The target is Retrovirus-related Pol polyprotein from transposon TNT 1-94, from rosids, or possibly one domain of it.

Target sequence: MKEGEKVNEYFAKALTIANKMKAHEERMGQNVIVEKILRSMTPRLDYVVYSIEESNNVDMMTTDELQSSLLVHEQRMNCHSGNEGMNNL

Starting minibinder sequence: NLSAYDRFDIRLRKSILKLFNEAIDFAKKNFGDKAKKIEKVKNKFVKGEATEKDADELASTLSSIKGLSSFFAEKLVSQFQWIILVNQ

Predicted structure:
């Protein structure tokens, strides 16, 4: 994952490639996809990745569940300092 | 020592190398310049230096080889794209 890349952009790329592999007889379980995506997150998401791994059974996690959790945490990070600037207006 | 996810990565990398070698061998018969291009991308992959640009070049090169199965080409490119994406 590139620095500054949005989570949705990265997930779309990853799932597109995974579906192409499946179409060409290389299937990955959702747990494999989830683990590889977590391992490929940028350093700015390291605490978020750790929190997700501590709070969830990642072996049972779907790609949709992971994406939703990462998006919530990414939004909180982006709005942390700006929450006072935007919503207080 | 190795997780199931690490074992999958090792297996996928072996599959990618096998597919690279098959593509090179096919191309050498009548498309020597294209075989050299494929080998260059394979060498970058082995060194861990492959990028998305190399995947685009590989896809373009494979699609230009008449008689090469599109199924085979897409199999190699998709596996290569995955390894690049998840190991960046």
């Amino acid at each position: 994952m590139k620095e500054g890349e949005k989570v949705n952009e990265y997930f779309a790329k990853a799932l597109t490639i995974a579906n192409k592999m499946k179409a060409h007889e290389e299937r990955m379980g959702q747990n494999v996809i989830v683990e590889k995506i977590l391992r490929s997150m940028t350093p700015r998401l390291d605490y978020v990745v750790y929190s997700i791994e501590e709070s969830n059974n990642v072996d049972m996690m779907t790609t949709d569940e992971l994406q939703s959790s990462l998006l919530v945490h990414e939004q909180r990070m982006n709005c942390h300092s700006g929450n006072e600037g935007m919503n207080n207006l | 020592n190795l997780s199931a996810y690490d074992r999958f990565d090792i297996r996928l990398r072996k599959s990618i190398l096998k597919l690279f070698n098959e593509a090179i061998d096919f191309a050498k018969k009548n498309f020597g310049d294209k075989a050299k291009k494929i080998e260059k991308v394979k060498n970058k992959f082995v060194k861990g230096e492959a990028t998305e640009k190399d995947a685009d070049e590989l896809a373009s090169t494979l699609s230009s080889i008449k008689g090469l199965s599109s199924f085979f080409a897409e199999k190699l490119v998709s596996q290569f794209q995955w390894i690049i994406l998840v190991n960046q």

Nothing here was measured: every structure and every effect on binding comes from a structure prediction model.

## Round 1: K34E

The first substitution is K34E, and the predicted verdict is an equivalent binder. Position 34 lies in the binder's second helix, where neither lysine nor glutamate keeps up a contact with the target. Reversing a charge away from the interface appears to matter little. The starting design remains the template, the best design so far and the basis for the next round.

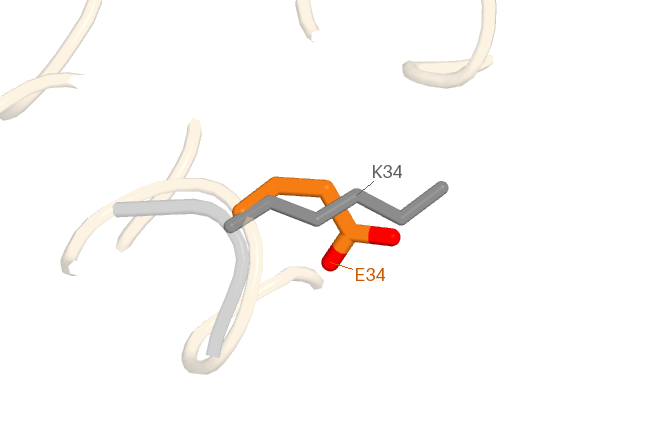
K34E, with no target residue near enough to draw; in the close-ups the old side chain is gray, the new one orange and target residues blue. These views use one predicted model apiece and draw its polar contacts as dashes; only those that persist from model to model count as bonds in the text.

## Round 2: N1S

N1S is predicted to help binding. Neither asparagine nor serine at the binder's N-terminus has a lasting contact with the target. A backbone hydrogen bond does appear at the other end of the chain, between binder V86 and target S40, but the local contacts do not explain the gain. N1S is carried forward in the template.

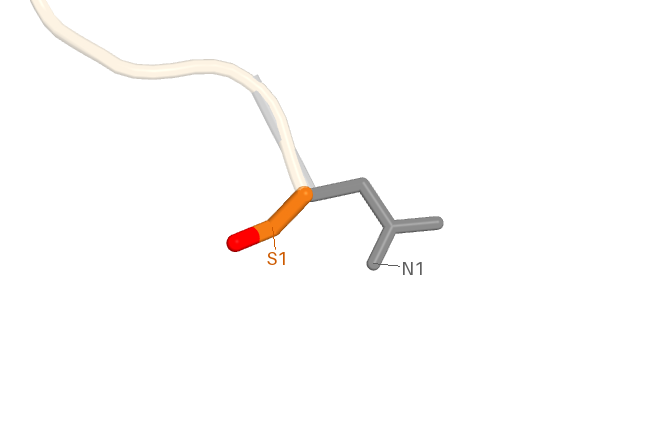
N1S, with no target residue close enough to show.

## Round 3: W82F

With W82F, the modelled interface binds worse. W82, in the binder's fourth helix, rests against target A14, I17, M21, M28 and K36, a largely nonpolar patch. Phenylalanine keeps I17, M21 and K36, but exchanges A14 and M28 for I33 and I37. The salt bridges from binder D6 to target R39 and binder R11 to target E26 also go. The smaller ring probably fills the patch less well and lets the binder settle differently. W82 stays.

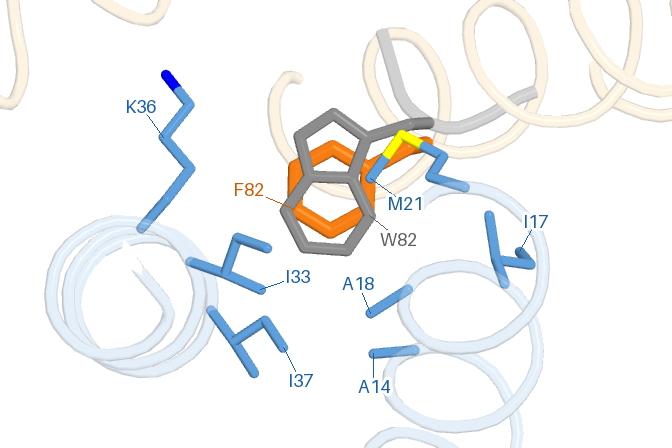
W82F among target A14, I17, A18, M21, I33, K36 and I37.

## Round 4: Q81M

The Q81M variant looks like a better binder than the template in the prediction. Both side chains lie against target I17 from the fourth helix, but methionine offers a nonpolar surface that plausibly suits isoleucine better than an amide does. Elsewhere, binder S3 and Y5 gain hydrogen bonds to target E35, while the salt bridges from binder D9 to target K36 and binder E52 to target K2 drop out. Q81M joins N1S in the template.

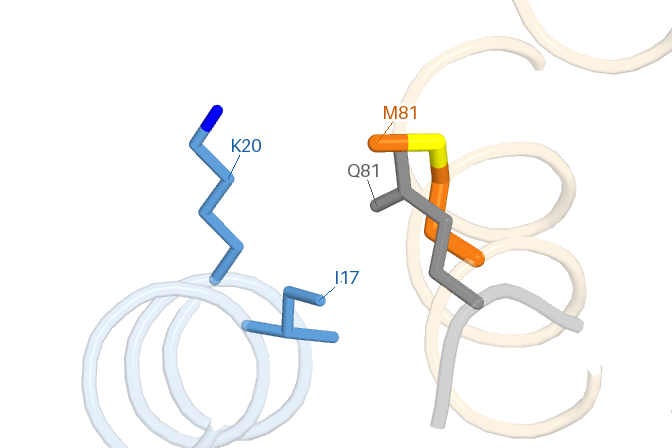
Q81M beside target I17 and K20.

## Round 5: S3E

Once S3E is introduced, the binder is expected to be neither tighter nor weaker. S3, in the N-terminal loop, hydrogen-bonds to target E35 and R39, whereas glutamate finds no consistent partner. New contacts, including binder Y5 against target R39, may compensate, or the serine's exposed hydrogen bonds may simply be worth little. The template keeps S3.

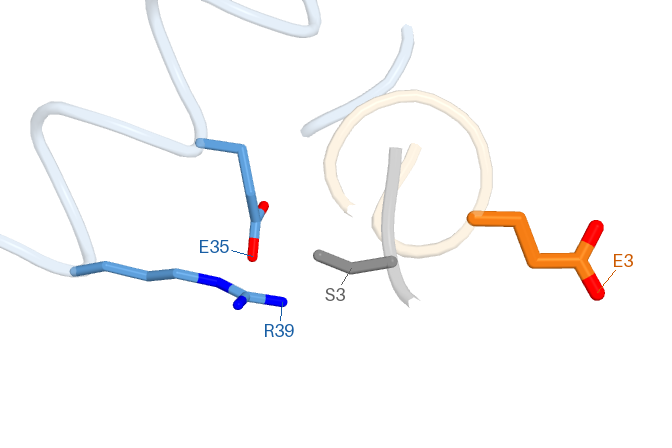
S3E near target E35 and R39.

## Round 6: R11D

For R11D, the computed verdict is a greatly impaired binder. R11 extends from the first helix to form a salt bridge with target E26. Aspartate is short and carries the same charge as E26, and it holds no contact with the target. The lost bridge is the likely cause, perhaps compounded by repulsion. R11 is retained.

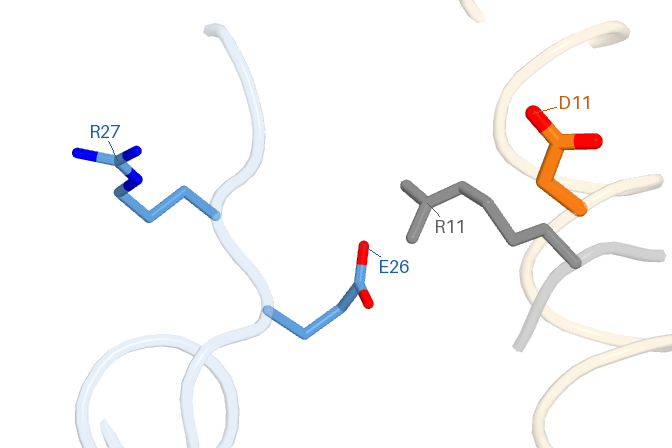
R11D with target E26 and R27.

## Round 7: E74Y

E74Y seems, in the model, to hurt binding badly. E74, in the fourth helix, touches target H24 and hydrogen-bonds to it. Tyrosine contacts H24 and K20 without that bond, while binder S78 loses target K20 and M21, and binder F71 loses target E25. A reasonable inference is that the bulky ring pushes its neighbours out of place. The template is unchanged.

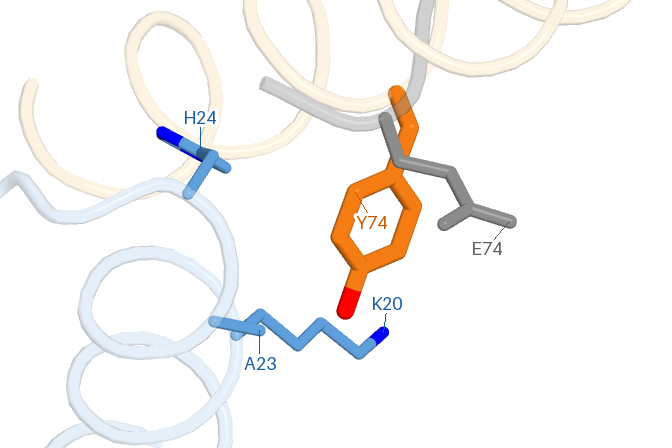
E74Y alongside target K20, A23 and H24.

## Round 8: W82A

For the W82A variant, the interface is predicted to bind far worse. In this template the tryptophan covers target A14, I17, M21 and M28; with alanine, the model cannot place the binder with any certainty. Phenylalanine was already a loss, and a methyl group is a greater one, which suggests that a large nonpolar side chain here anchors the complex. W82 stays.

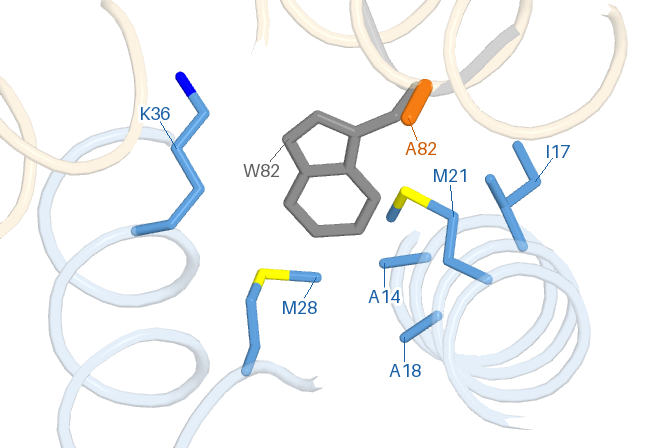
W82A laid onto the template's pose, with target A14, I17, A18, M21, M28 and K36.

## Round 9: S78D

The modelled S78D variant looks like a much worse binder than the template. S78, one helical turn before W82, fits against target K20 and M21. Aspartate keeps K20 and gains a hydrogen bond to H24, but leaves M21, and binder F8 and F71 lose contacts too. A charged group is probably a poor fit beside the nonpolar methionine, and the new hydrogen bond does not make up for it. S78 is kept.

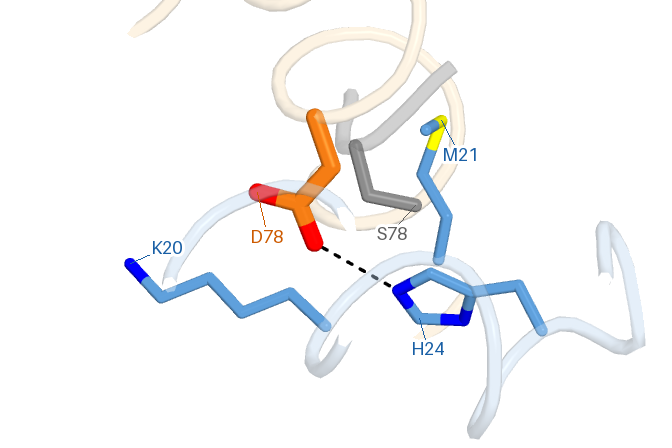
S78D next to target K20, M21 and H24.

## Round 10: Q79K

With Q79K in place, the binder becomes far weaker in the prediction. Q79, also in the fourth helix, touches target M21 and E26. Lysine forms a salt bridge with E26, but both it and binder S78 lose M21. As in the previous round, a new polar interaction seems a bad trade for covering that methionine, especially since binder R11 already pairs with E26. The template keeps Q79.

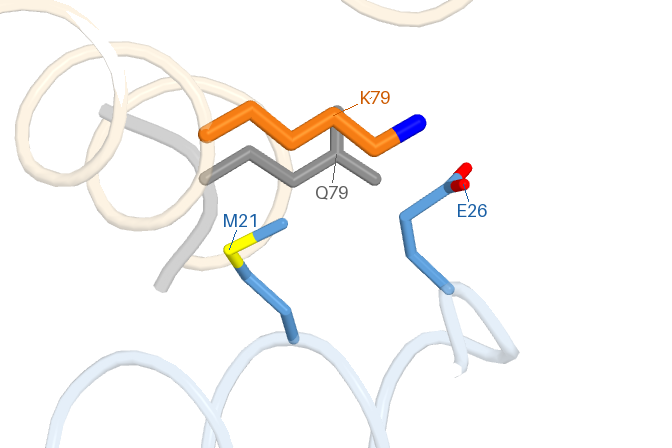
Q79K with target M21 and E26.

## Round 11: L12H

The predicted verdict on L12H is an equivalent binder. L12, in the first helix, sits against target M21 and E26, which histidine only grazes. Meanwhile binder W82 picks up target I33 and binder E52 regains its salt bridge to target K2. Either such shifts offset the loss or this particular contact with M21 contributes little. L12 remains in the template.

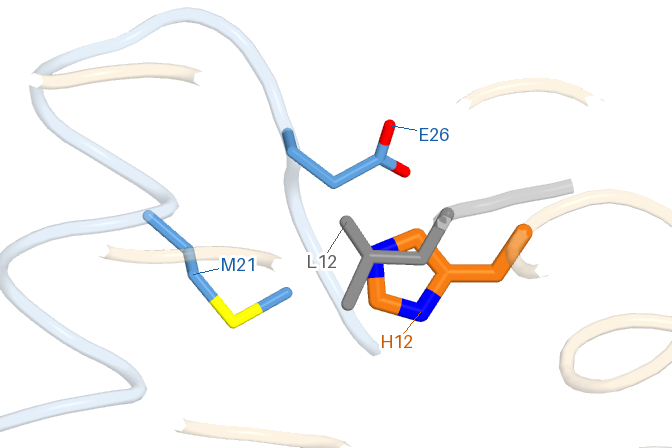
L12H near target M21 and E26.

## Round 12: L85P

L85P is computed to hurt binding severely. L85, in the loop after the fourth helix, leans on target I17 and makes a backbone hydrogen bond to target K13. Proline holds neither contact. Its ring restricts the backbone, removes the amide hydrogen and has little reach, so it probably cannot present this loop to the target in the same way. The substitution is dropped.

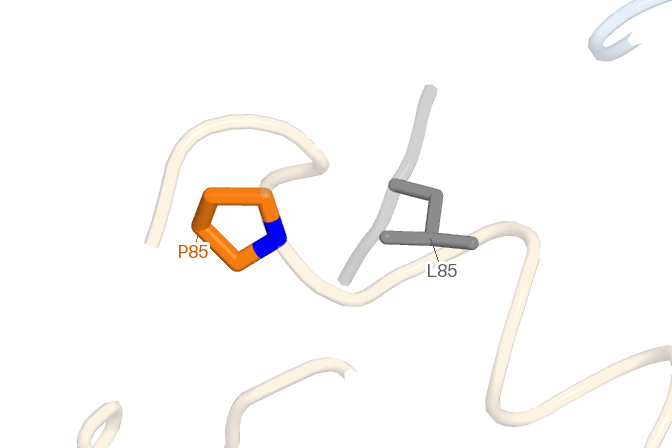
L85P, with the old binder laid onto the new pose and no target residue within drawing range.

## Round 13: Y5D

With Y5D, the interface is expected to bind far worse. Y5, in the first helix, lies across target V32, E35 and K36, with a backbone hydrogen bond to E35. Aspartate forms salt bridges with K36 and R39, but gives up V32 and brings its negative charge close to E35. This mixed-charge surface seems to prefer a broad, neutral ring to a small acid. Y5 stays.

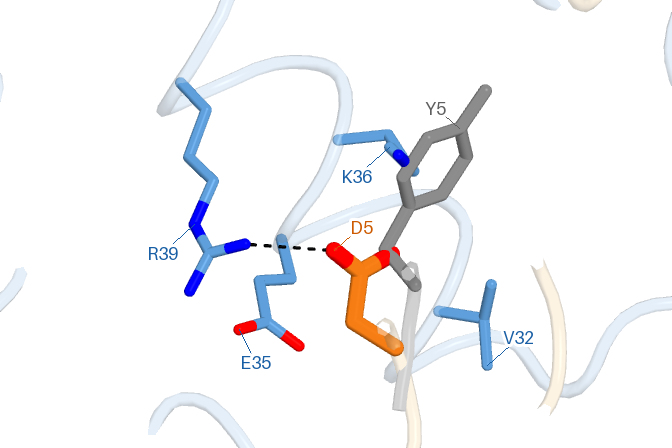
Y5D facing target V32, E35, K36 and R39.

## Round 14: V86T

In the model, V86T looks like a worse binder than the template. V86, in the C-terminal loop, touches target A14 and makes a backbone hydrogen bond to target Y10. Threonine contacts K36 instead, and binder L85 loses its hydrogen bond to target K13. The two side chains are similar in shape, so the added hydroxyl may be what shifts the loop. V86 is retained.

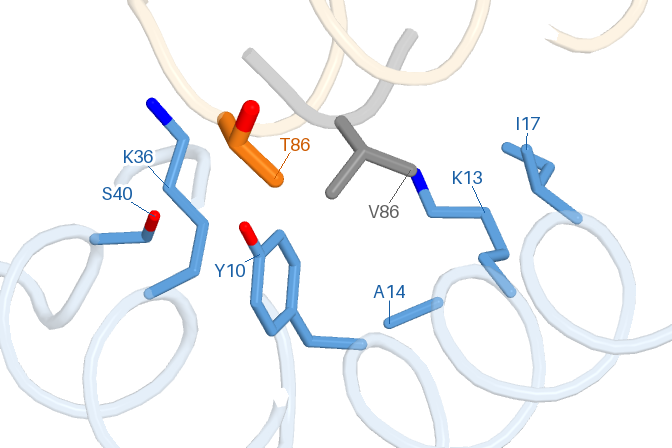
V86T among target Y10, K13, A14, I17, K36 and S40.

## Round 15: R11M

Once R11M is introduced, the binder is predicted to be weaker. Methionine is long enough to touch target E26 but cannot form the salt bridge, and the other contacts hold steady. The loss is milder than with aspartate, suggesting that reach preserves part of arginine's contribution while positive charge supplies the rest. R11 stays.

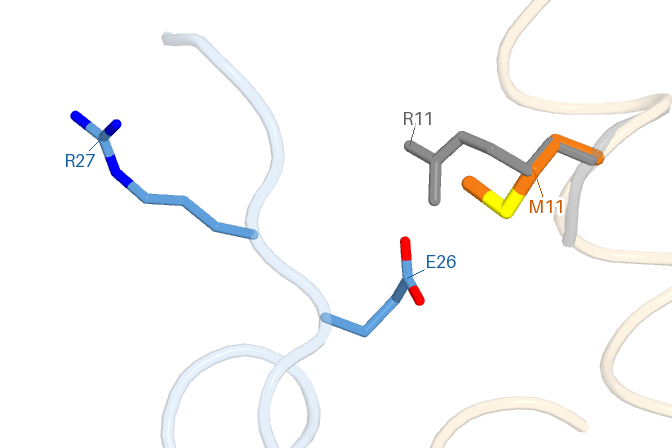
R11M beside target E26 and R27.

## Round 16: A4Y

For A4Y, the modelled verdict is an impaired binder. A4, at the start of the first helix, only brushes target N31, V32 and E35. Tyrosine makes fuller contact with V32, while binder S3 and Y5 lose their hydrogen bonds to the target. Crowding is possible, but those bonds also vanish with the harmless L12H, so the contacts leave the cause unclear. The template keeps A4.

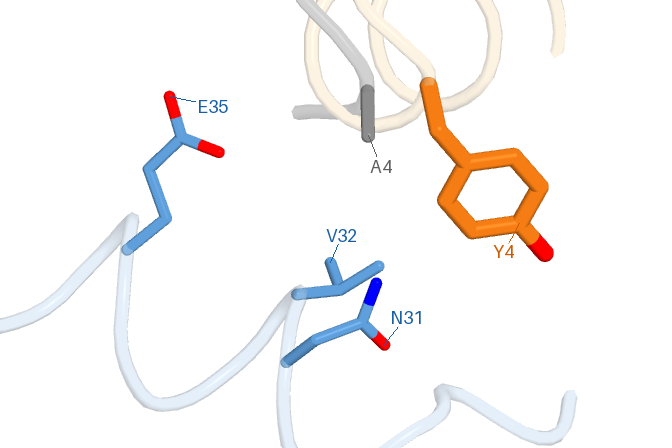
A4Y near target N31, V32 and E35.

## Round 17: L85I

L85I seems binding-neutral in the prediction. Isoleucine keeps the contact with target I17 and rests against target K13, although the backbone hydrogen bond to K13 is gone. That bond therefore looks dispensable, and the damage from proline more likely reflects lost nonpolar contact or a constrained loop. With nothing gained, L85 stays.

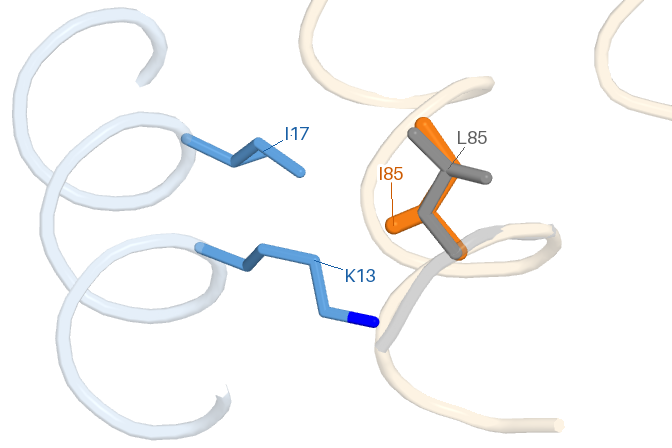
L85I against target K13 and I17.

## Round 18: E74V

For the E74V variant, the interface is computed to bind better. Valine gives up glutamate's hydrogen bond to target H24 but still touches that residue. Binder E52 gains salt bridges to target K2 and K13, and binder Y5 exchanges target V32 for R39. Tyrosine and valine both lack the bond to H24, yet fare oppositely, so size is the likelier distinction: a compact nonpolar group may sit against the histidine without crowding. E74V is carried forward.

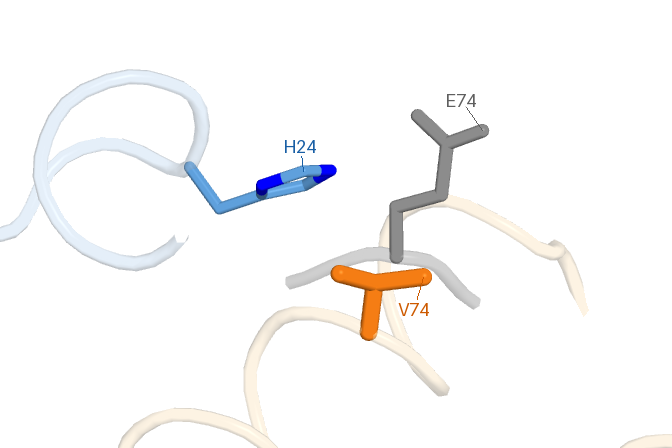
E74V next to target H24.

## Round 19: R11S

The R11S variant is predicted to be a far worse binder than the template, and the model finds no reliable placement for it. Serine has neither the length nor the charge to replace arginine's salt bridge with target E26. Since serine is neutral, the similar setback with aspartate need not come from repulsion; losing the long, positive side chain appears to be enough. R11 is kept.

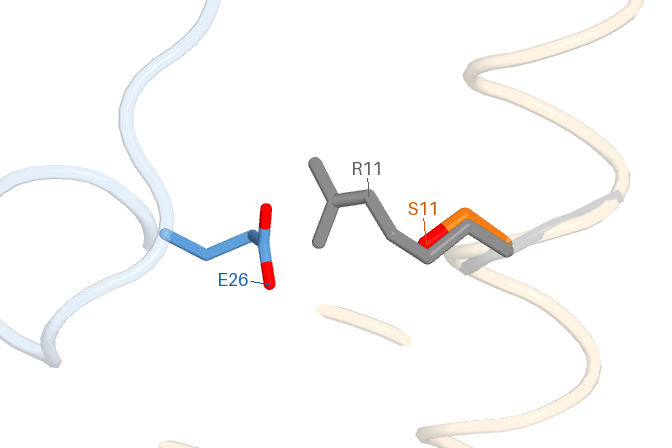
R11S laid onto the template's pose, with target E26.

## The resulting design

The best design overall carries N1S, Q81M and E74V. It is predicted to bind far better than the starting design, and its interface is modelled with confidence.

Final sequence: SLSAYDRFDIRLRKSILKLFNEAIDFAKKNFGDKAKKIEKVKNKFVKGEATEKDADELASTLSSIKGLSSFFAVKLVSQFMWIILVNQ

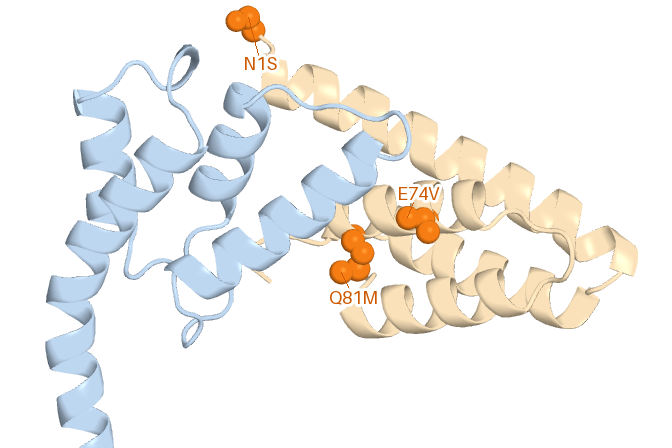
The whole final complex, with the target pale blue, the binder pale orange and the side chains that differ from the start as orange spheres.

## What this target wants

The predictions favor a binder that covers the nonpolar patch around target I17 and M21. Binder W82 is central, with phenylalanine an inadequate replacement and alanine much poorer. Around it, they favor methionine at binder position 81, the uncharged S78 and Q79, leucine or isoleucine at 85 and valine at 86. Against target H24, compact valine at binder position 74 is preferred to glutamate, and strongly to tyrosine.

On the binder's first helix, the predictions favor a long, positive side chain at 11 to pair with target E26, tyrosine at 5 across target E35 and K36, and a small residue at 4. Binder F8, F71 and K75, and the salt bridges from D6 and E52, also belong to the final interface, but their importance is untested. Positions 3, 12 and 34 tolerate the substitutions tried.

The changes to avoid are shrinking binder W82 or R11, placing proline at 85, and introducing charge at 5, 78 or 79. In these predictions, a new salt bridge or hydrogen bond at those last positions does not repay the nonpolar contact it displaces.